The binder covered a mostly helical surface of an HxlR family DNA-binding transcriptional regulator from Pseudomonadota. Two target helices, with an adjoining loop and a short strand, formed a patch of nonpolar side chains bordered by polar and charged ones. All structures and outcomes described here were computed, so comparisons reflect predicted interface quality and not measured affinity.

Target sequence: MPTNSHSVLHCQGEHDHAAQTSCSLGKVIDRLADKWAIMAIAQLSDGSLRFNELMRRLPGVSHRMLTLTVRALERDGIVLRTASHSGPAKVDYTLTELGISLLGPLGHLARWADARQDDIVAARASYDQAETARKETQARQHRL

Starting binder, a 67-residue minibinder: SEREREAERLHREAVRRAREEFGEEGAEILRRIWANPRVRRYLIAEGLEGLPERLLDMARLVLAFRQ

Backbone model:
């Protein structure tokens, strides 16, 4: 050891080999920074869905945004797109083994968020209160 | 198999706990997830230790993004 958790958090420089960036954590962060990607993975956990079925489970997503999201997930090997048996113009999206393996880590993150929700709410309220006071002070100063 | 029977028992426990914590929607989510044979096989292969907790985490994840 330390050949477990330290290894997965270690980001080699972009020139560690063949002048290529090699950072597994960085690649995961790139994908998970897209909230629609995380939400799509979650909604596919119970089986395959057609595009429009997936879109209905993601309130607020546009057709264009979901198209980009599922193509990125397919490119990363997280989602598989297959022709539906109900017709060649209809496709199903499902999680690959790699996609399924993300449900655990994402579920852990959801547990953290649920457990710390009050802390986050309190911090936001404190920030907003301080920001309002700062703006009122600036407004008073400019009136003069 | 014995492993599969134990997994079914642990899944039923998780469904019961999800109903208590998240209501019937949570219970239904876990029933649908378990019906997915790819996810079920993955979860069993990963190991039965802590399986109900992992299932509850998955229900929590799904619920977090529905509203």
């Amino acid at each position: 050891m330390p050949t477990n958790s330290h290894s997965v958090l270690h980001c080699q420089g972009e020139h560690d080999h063949a002048a290529q960036t090699s950072c597994s954590l960085g690649k995961v962060i790139d994908r998970l920074a897209d909230k629609w990607a995380i939400m799509a993975i979650a909604q596919l956990s119970d089986g395959s869905l057609r595009f429009n079925e997936l879109m209905r489970r993601l309130p607020g997503v546009s057709h264009r945004m979901l198209t980009l999201t599922v193509r990125a997930l397919e490119r990363d090997g997280i989602v598989l797109r297959t022709a539906s048996h109900s017709g060649p113009a209809k496709v199903d999206y499902t999680l690959t083994e790699l996609g399924i393996s993300l449900l655990g880590p994402l579920g852990h993150l959801a547990r953290w968020a649920d457990a710390r929700q009050d802390d986050i709410v309190a911090a936001r309220a404190s920030y907003d209160q301080a920001e309002t006071a700062r703006k009122e002070t600036q407004a008073r100063q400019h009136r003069l | 198999s014995e492993r599969e029977r134990e997994a079914e028992r642990l899944h039923r426990e998780a469904v019961r706990r999800a109903r208590e914590e998240f209501g019937e929607e949570g219970a239904e989510i876990l029933r649908r997830i378990w019906a997915n044979p790819r996810v079920r096989r993955y979860l069993i292969a990963e190991g039965l230790e802590g399986l109900p907790e992992r299932l509850l985490d998955m229900a929590r994840l799904v619920l977090a993004f529905r509203q």

Edits always refer to the binder, and target residues are identified as such. Each variant was built on and compared with the current lead, initially the starting binder.

Arg32Lys+Ile33His performed on par with the current lead in silico and was not adopted. In the second helix, Lys32 still touched target Asp46 but lost arginine's salt bridge to it, while His33 hydrogen-bonded to target Ser45. The polar gains and losses may have cancelled.

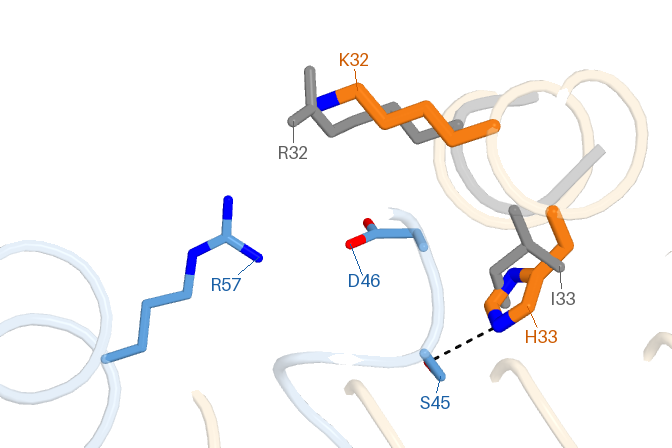
Arg32Lys+Ile33His is shown near target Ser45, Asp46 and Arg57, with old side chains gray, new ones orange and target residues blue. Throughout, dashed lines are the polar contacts of just the one model drawn; the description keeps to bonds found in a majority of the models.

Asn36His+Arg60Glu was predicted to bind more weakly, and no reliable complex emerged. Loop residue Asn36 had hydrogen-bonded to the backbone of target Ser45, and Arg60, in the fourth helix, had paired with target Asp114. Glutamate might have repelled that aspartate, but either edit could have been responsible.

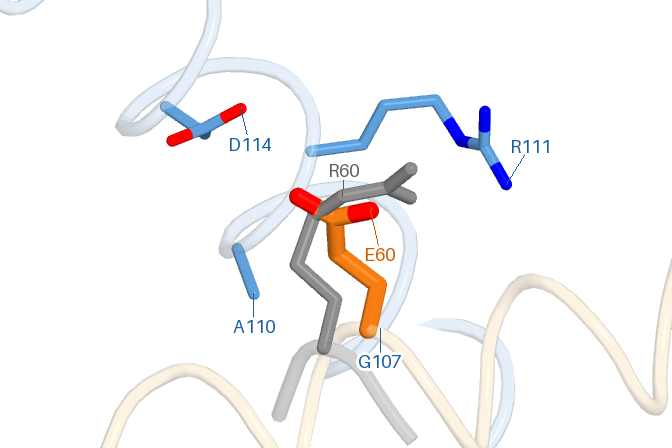
Arg60Glu is shown with target Gly107, Ala110, Arg111 and Asp114.

Arg38Met+Arg60Gln outperformed in silico and became the current lead. In the third helix, Met38 exchanged a hydrogen bond to the backbone of target Leu95 for packing against target Thr96 and Ile100. Gln60 gave up the Asp114 salt bridge but stayed against target Ala110 and Arg111, no longer placing a positive charge beside that arginine. Added nonpolar contact and reduced repulsion were both plausible contributors.

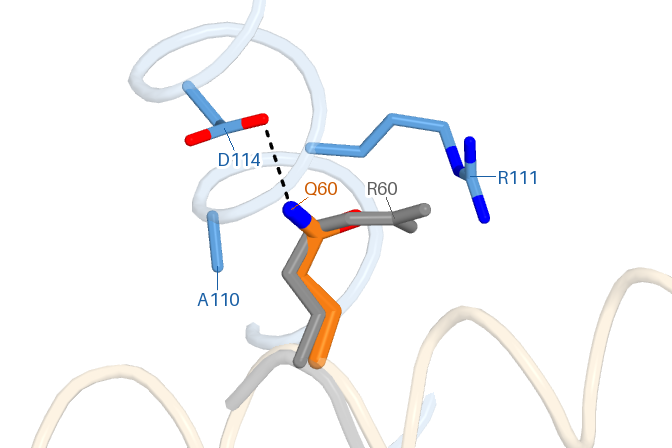
Arg60Gln is shown with target Ala110, Arg111 and Asp114.

Ile33Tyr+Phe65Ala underperformed severely in silico, leaving the binding mode uncertain. Phe65, late in the fourth helix, had covered target Ile38, Met39 and Ala42, which alanine was probably too short to do. Tyrosine also added bulk where Ile33 had only grazed target Ser45 and Asp46.

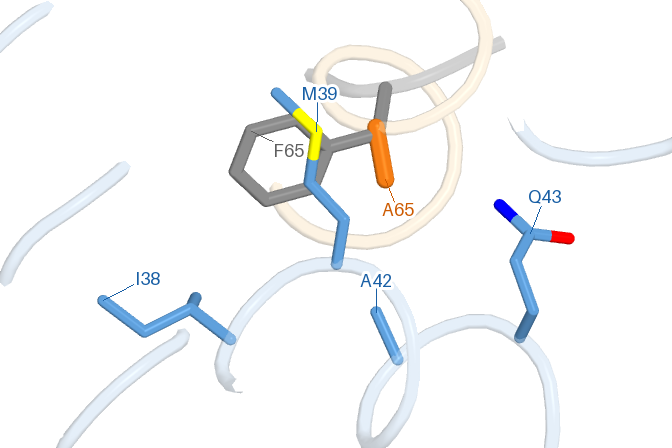
Phe65Ala is shown with target Ile38, Met39, Ala42 and Gln43.

Weaker binding was predicted for Gln60Arg+Leu61Tyr. Arg60 restored both the salt bridge to target Asp114 and the like charge beside target Arg111. Tyr61 kept leucine's contacts with target Ala42, Leu103 and Leu106 and hydrogen-bonded to the backbone of target Ile38 and Ala42, while binder Asn36 lost its hydrogen bond. Burying a hydroxyl in this nonpolar pocket may have carried a cost, as may the returning charge.

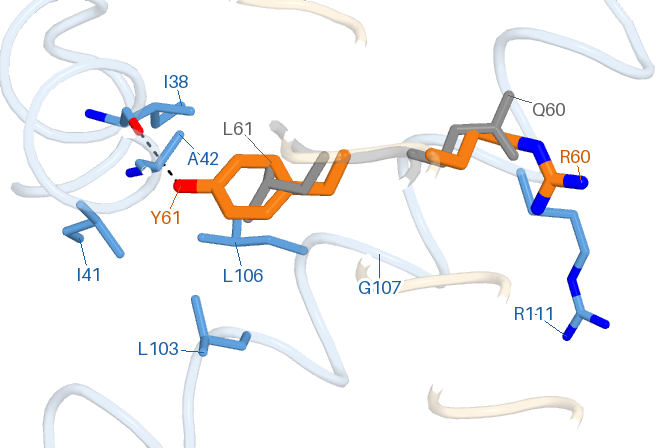
Gln60Arg+Leu61Tyr is shown with target Ile38, Ile41, Ala42, Leu103, Leu106, Gly107 and Arg111.

Leu61Phe+Phe65Met underperformed the current lead in silico. Phe61 extended leucine's reach to target Ile38 and Ile41, and Met65 retained the contacts with target Ile38, Met39 and Ala42. These contacts did not explain the decline.

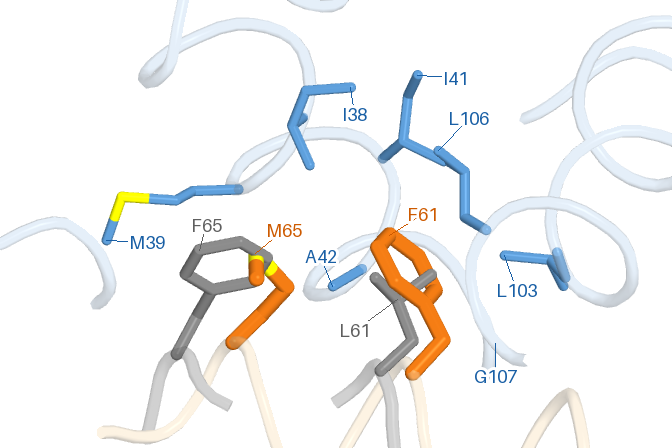
Leu61Phe+Phe65Met is shown with target Ile38, Met39, Ile41, Ala42, Leu103, Leu106 and Gly107.

Asn36Tyr+Asp57Ser+Val62Ile was predicted to bind much more weakly and could not be placed with confidence. It removed Asn36, the partner of the target Ser45 backbone, and Asp57 of the fourth helix, which had hydrogen-bonded to target His108 and formed a salt bridge with target Arg111. Val62 had made little contact, so the lost polar anchors were the likelier cause.

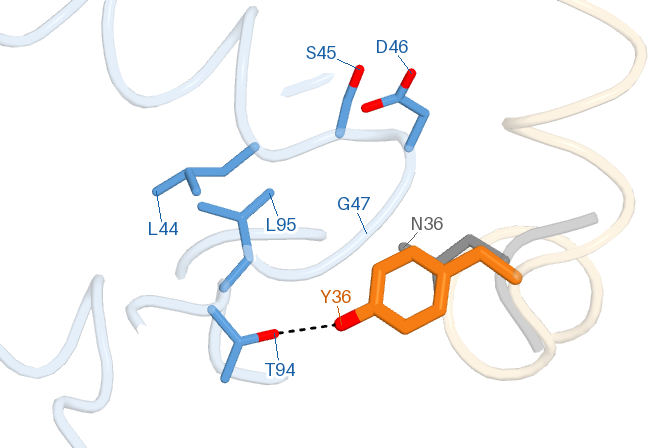
Asn36Tyr is shown with target Leu44, Ser45, Asp46, Gly47, Thr94 and Leu95.

For Arg32Leu+Ile33Val, the prediction was weaker binding. Leu32 still lay against target Asp46, and Val33 met target Ser45. No contact partner was clearly lost, although leucine presumably suited an acidic neighbor less well than arginine had.

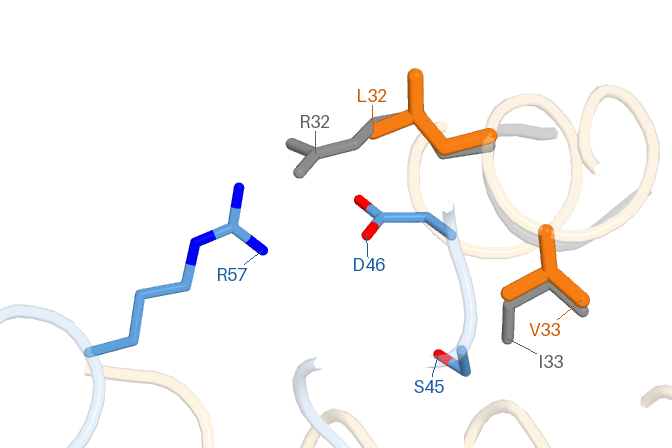
Arg32Leu+Ile33Val is shown with target Ser45, Asp46 and Arg57.

Leu56Glu+Asp57Ser+Gln60Phe underperformed by a wide margin in silico, with no dependable binding geometry. All three positions had lain near target Arg111. An acid at the marginally contacting position 56 apparently could not make up for losing Asp57, though the bulky Phe60 may also have interfered.

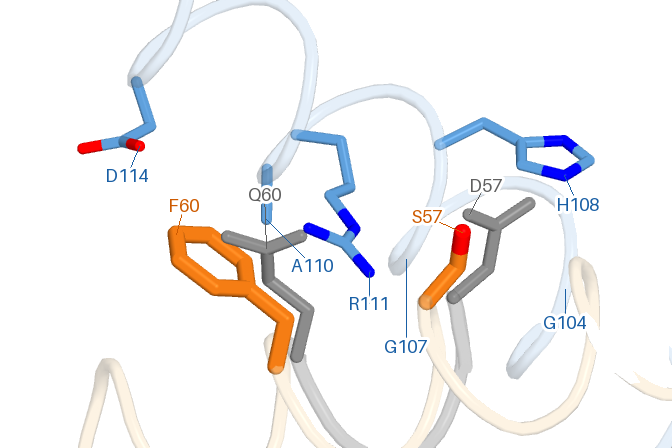
Asp57Ser and Gln60Phe are shown with target Gly104, Gly107, His108, Ala110, Arg111 and Asp114.

Arg32Tyr+Arg66Lys was predicted to bind far more weakly, and its placement was unresolved. Arg32 had rested on target Asp46, whereas Arg66, near the C terminus, had no consistent partner. This suggested that an aromatic ring was a poor substitute beside the aspartate, without proving it.

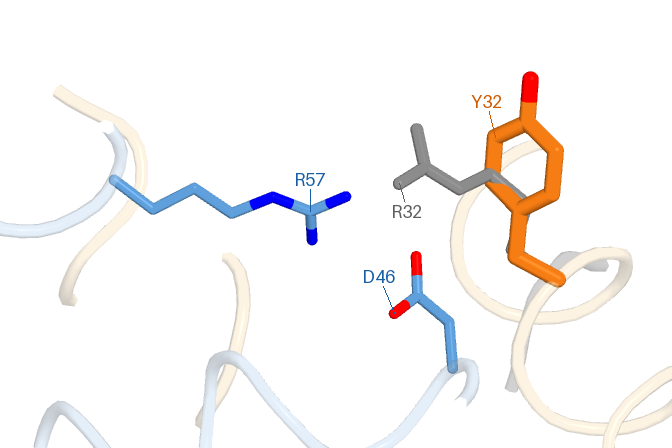
Arg32Tyr is shown with target Asp46 and Arg57.

Tighter binding was predicted for Ile33Leu+Leu56Gln, which became the current lead. Leu33 settled against target Ser45, which isoleucine had only brushed, and Gln56 remained as peripheral to target Arg111 as leucine had been. Leucine's different branching and greater helix propensity may have helped at position 33.

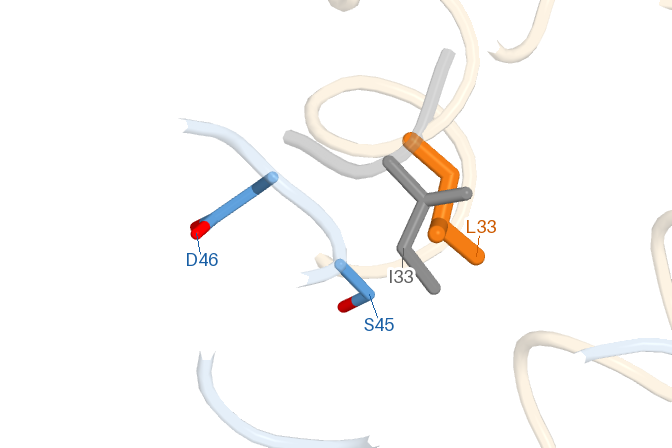
Ile33Leu is shown with target Ser45 and Asp46.

Leu33Tyr+Met58Val+Leu61Thr underperformed sharply in silico and yielded no credible complex. Besides enlarging the residue against target Ser45, it altered Met58, which had contacted target Leu103, and Leu61, which had occupied the adjacent pocket. Short, beta-branched replacements probably left that surface underfilled and may have destabilized the fourth helix.

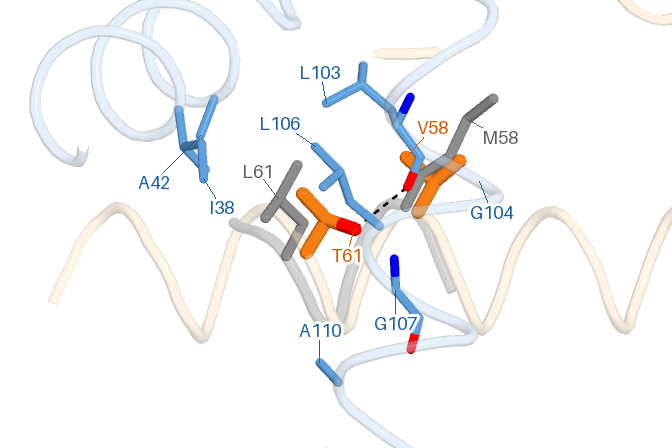
Met58Val and Leu61Thr are shown with target Ile38, Ala42, Leu103, Gly104, Leu106, Gly107 and Ala110.

Tyr42Val+Asp57Thr was predicted to bind more weakly. In the third helix, Val42 kept contact with target Ile100 but touched target Glu97 in place of Ser101. Thr57 offered target Arg111 a hydrogen bond instead of a salt bridge and no longer hydrogen-bonded to target His108. The complex persisted, but a neutral hydroxyl likely replaced the carboxylate only in part.

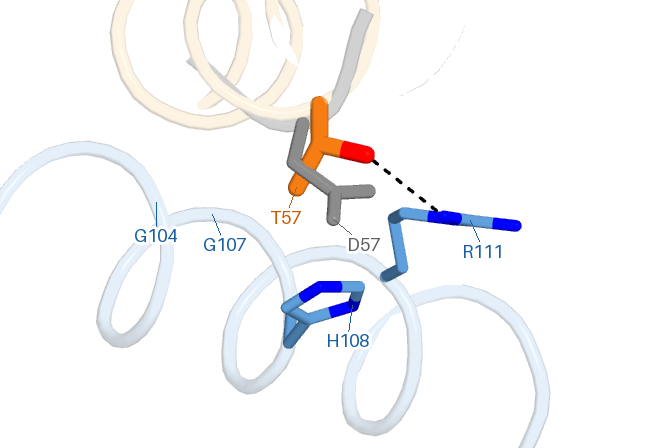
Asp57Thr is shown with target Gly104, Gly107, His108 and Arg111.

Much weaker binding was predicted for Met58Leu+Leu61Met, whose position on the target was uncertain. The original pair had covered target Ala42, Leu103 and Leu106. Because the swap preserved overall composition, side-chain shape at one or both positions appeared to matter beyond hydrophobicity.

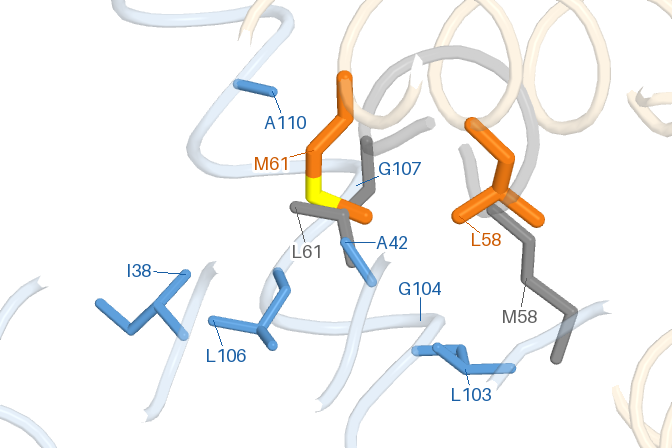
Met58Leu+Leu61Met is shown with target Ile38, Ala42, Leu103, Gly104, Leu106, Gly107 and Ala110.

Gln56Leu+Gln60Ala+Leu61Phe outperformed in silico and was carried forward as the current lead. Position 56 reverted to leucine with little contact, Ala60 still touched target Arg111, and Phe61 added target Ile38 and Ile41 to the pocket contacts. Binder Asp57 lost its hydrogen bond to target His108. Fuller packing was a plausible benefit, but Phe61 had earlier appeared in an underperforming variant, so its value may have depended on its neighbors.

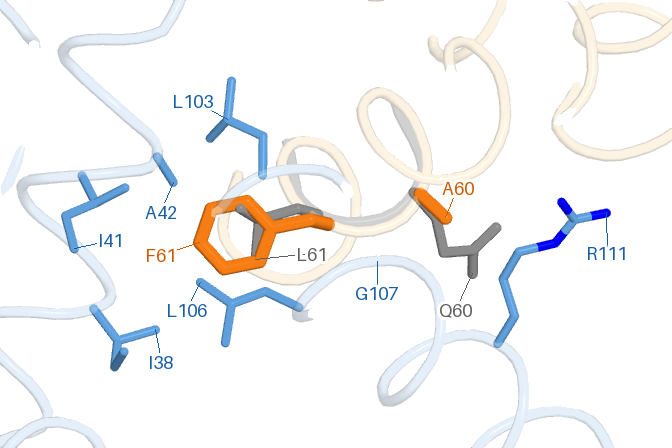
Gln60Ala and Leu61Phe are shown with target Ile38, Ile41, Ala42, Leu103, Leu106, Gly107 and Arg111.

Phe22Tyr+Met58Ser+Phe61Val was predicted to bind far more weakly. Tyr22, in the first helix, gained a hydrogen bond to target Arg111, but Ser58 scarcely reached target Leu103, and Val61 touched only target Leu106 and Gly107. The loss of nonpolar packing probably outweighed the new bond.

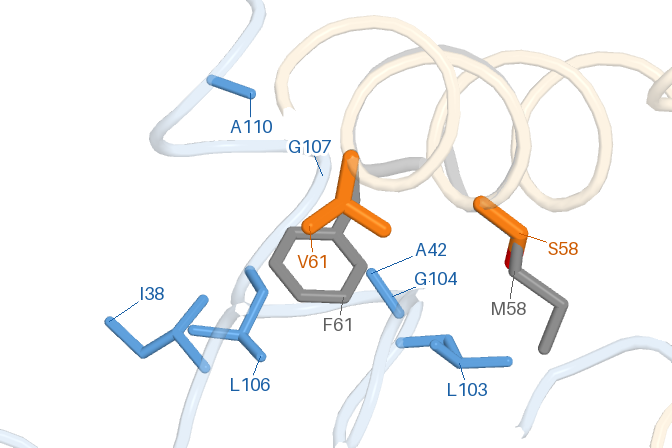
Met58Ser and Phe61Val are shown with target Ile38, Ala42, Leu103, Gly104, Leu106, Gly107 and Ala110.

Phe22Leu+Leu43Asn+Phe65Met was predicted to bind more tightly and took over as the current lead. Neither Leu22 nor Asn43, in the third helix, made steady target contact, and Met65 covered the same target Ile38, Met39 and Ala42 as phenylalanine. Elsewhere, binder Glu53 paired with target Arg111 and Asp57 regained its bond to target His108, although binder Arg17 brought a like charge near Arg111. The benefit may therefore have been indirect. Phe61 and Met65, which had underperformed as a pair earlier, now coexisted in an improved design.

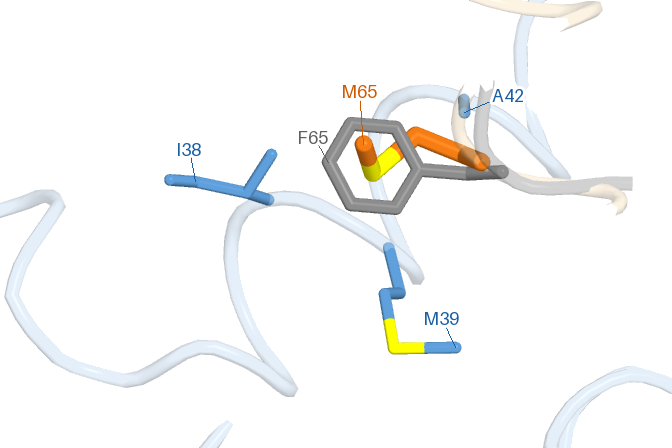
Phe65Met is shown with target Ile38, Met39 and Ala42.

Val39His+Ala60Tyr underperformed in silico. His39, in the third helix, still met target Ile100, and Tyr60 still met target Arg111, so the added bulk reached no new partner. Binder Arg66 gained hydrogen bonds, but Asn36 lost its bond to target Ser45 and Met65 left target Met39, suggesting a shifted fit.

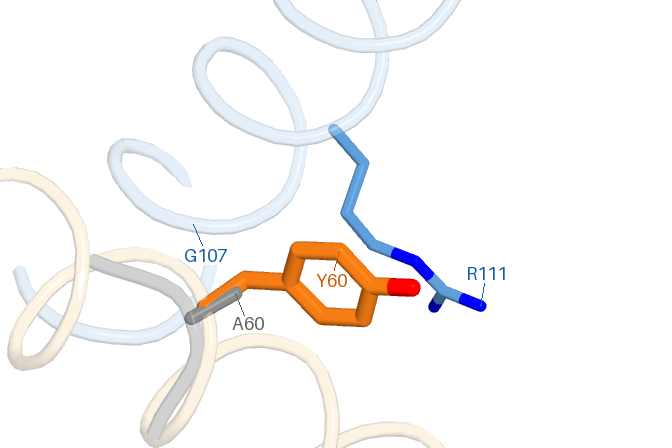
Ala60Tyr is shown with target Gly107 and Arg111.

Arg17His+Ala60Gly+Met65His was predicted to bind more weakly. His17 removed a like charge near target Arg111, but Gly60 lost contact with that residue, as did the salt bridges from binder Glu21 and Glu53. His65 retained only target Ile38. A new salt bridge from binder Arg66 to target Asp46 apparently did not compensate, and glycine may have loosened the helix.

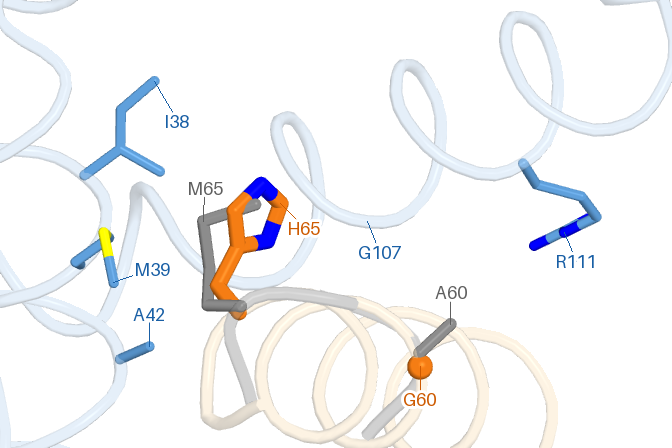
Ala60Gly and Met65His are shown with target Ile38, Met39, Ala42, Gly107 and Arg111.

The best design overall was the lead produced by Phe22Leu+Leu43Asn+Phe65Met. It differed from the starting binder by Phe22Leu+Ile33Leu+Arg38Met+Leu43Asn+Arg60Ala+Leu61Phe+Phe65Met, outperformed it by a wide margin in silico, and had a confidently predicted interface.

Final binder: SEREREAERLHREAVRRAREELGEEGAEILRRLWANPMVRRYNIAEGLEGLPERLLDMAAFVLAMRQ

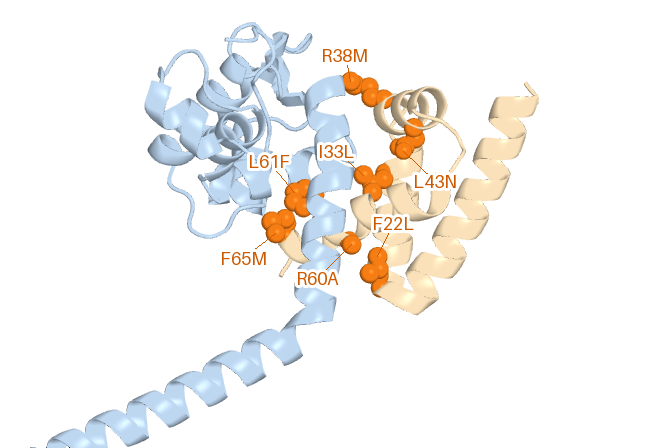
The whole final complex is shown with the target pale blue, the binder pale orange and side chains that differ from the start as orange spheres.

Although grouped edits left individual contributions uncertain, the predictions favored substantial nonpolar side chains at the center of this site: binder Met58 against target Leu103, Phe61 in the pocket formed by target Ile38, Ile41, Ala42, Leu103 and Leu106, and Met65 or phenylalanine over target Ile38, Met39 and Ala42. Binder Met38, Val39 and Tyr42 covered a second patch around target Ile100. At the edges, the predictions favored Asp57 facing target His108 and Arg111, with Glu21 and Glu53 also pairing with that arginine, and a neutral, modestly sized residue such as alanine at position 60. On the opposite edge they favored a basic residue at 32 beside target Asp46, leucine at 33 against target Ser45, and Asn36 bonding to that serine's backbone. They disfavored variants that put small or polar residues at 58, 61 or 65, removed the charge at 57, replaced Asn36, or placed aromatic bulk at 32 or 60 or tyrosine at 33.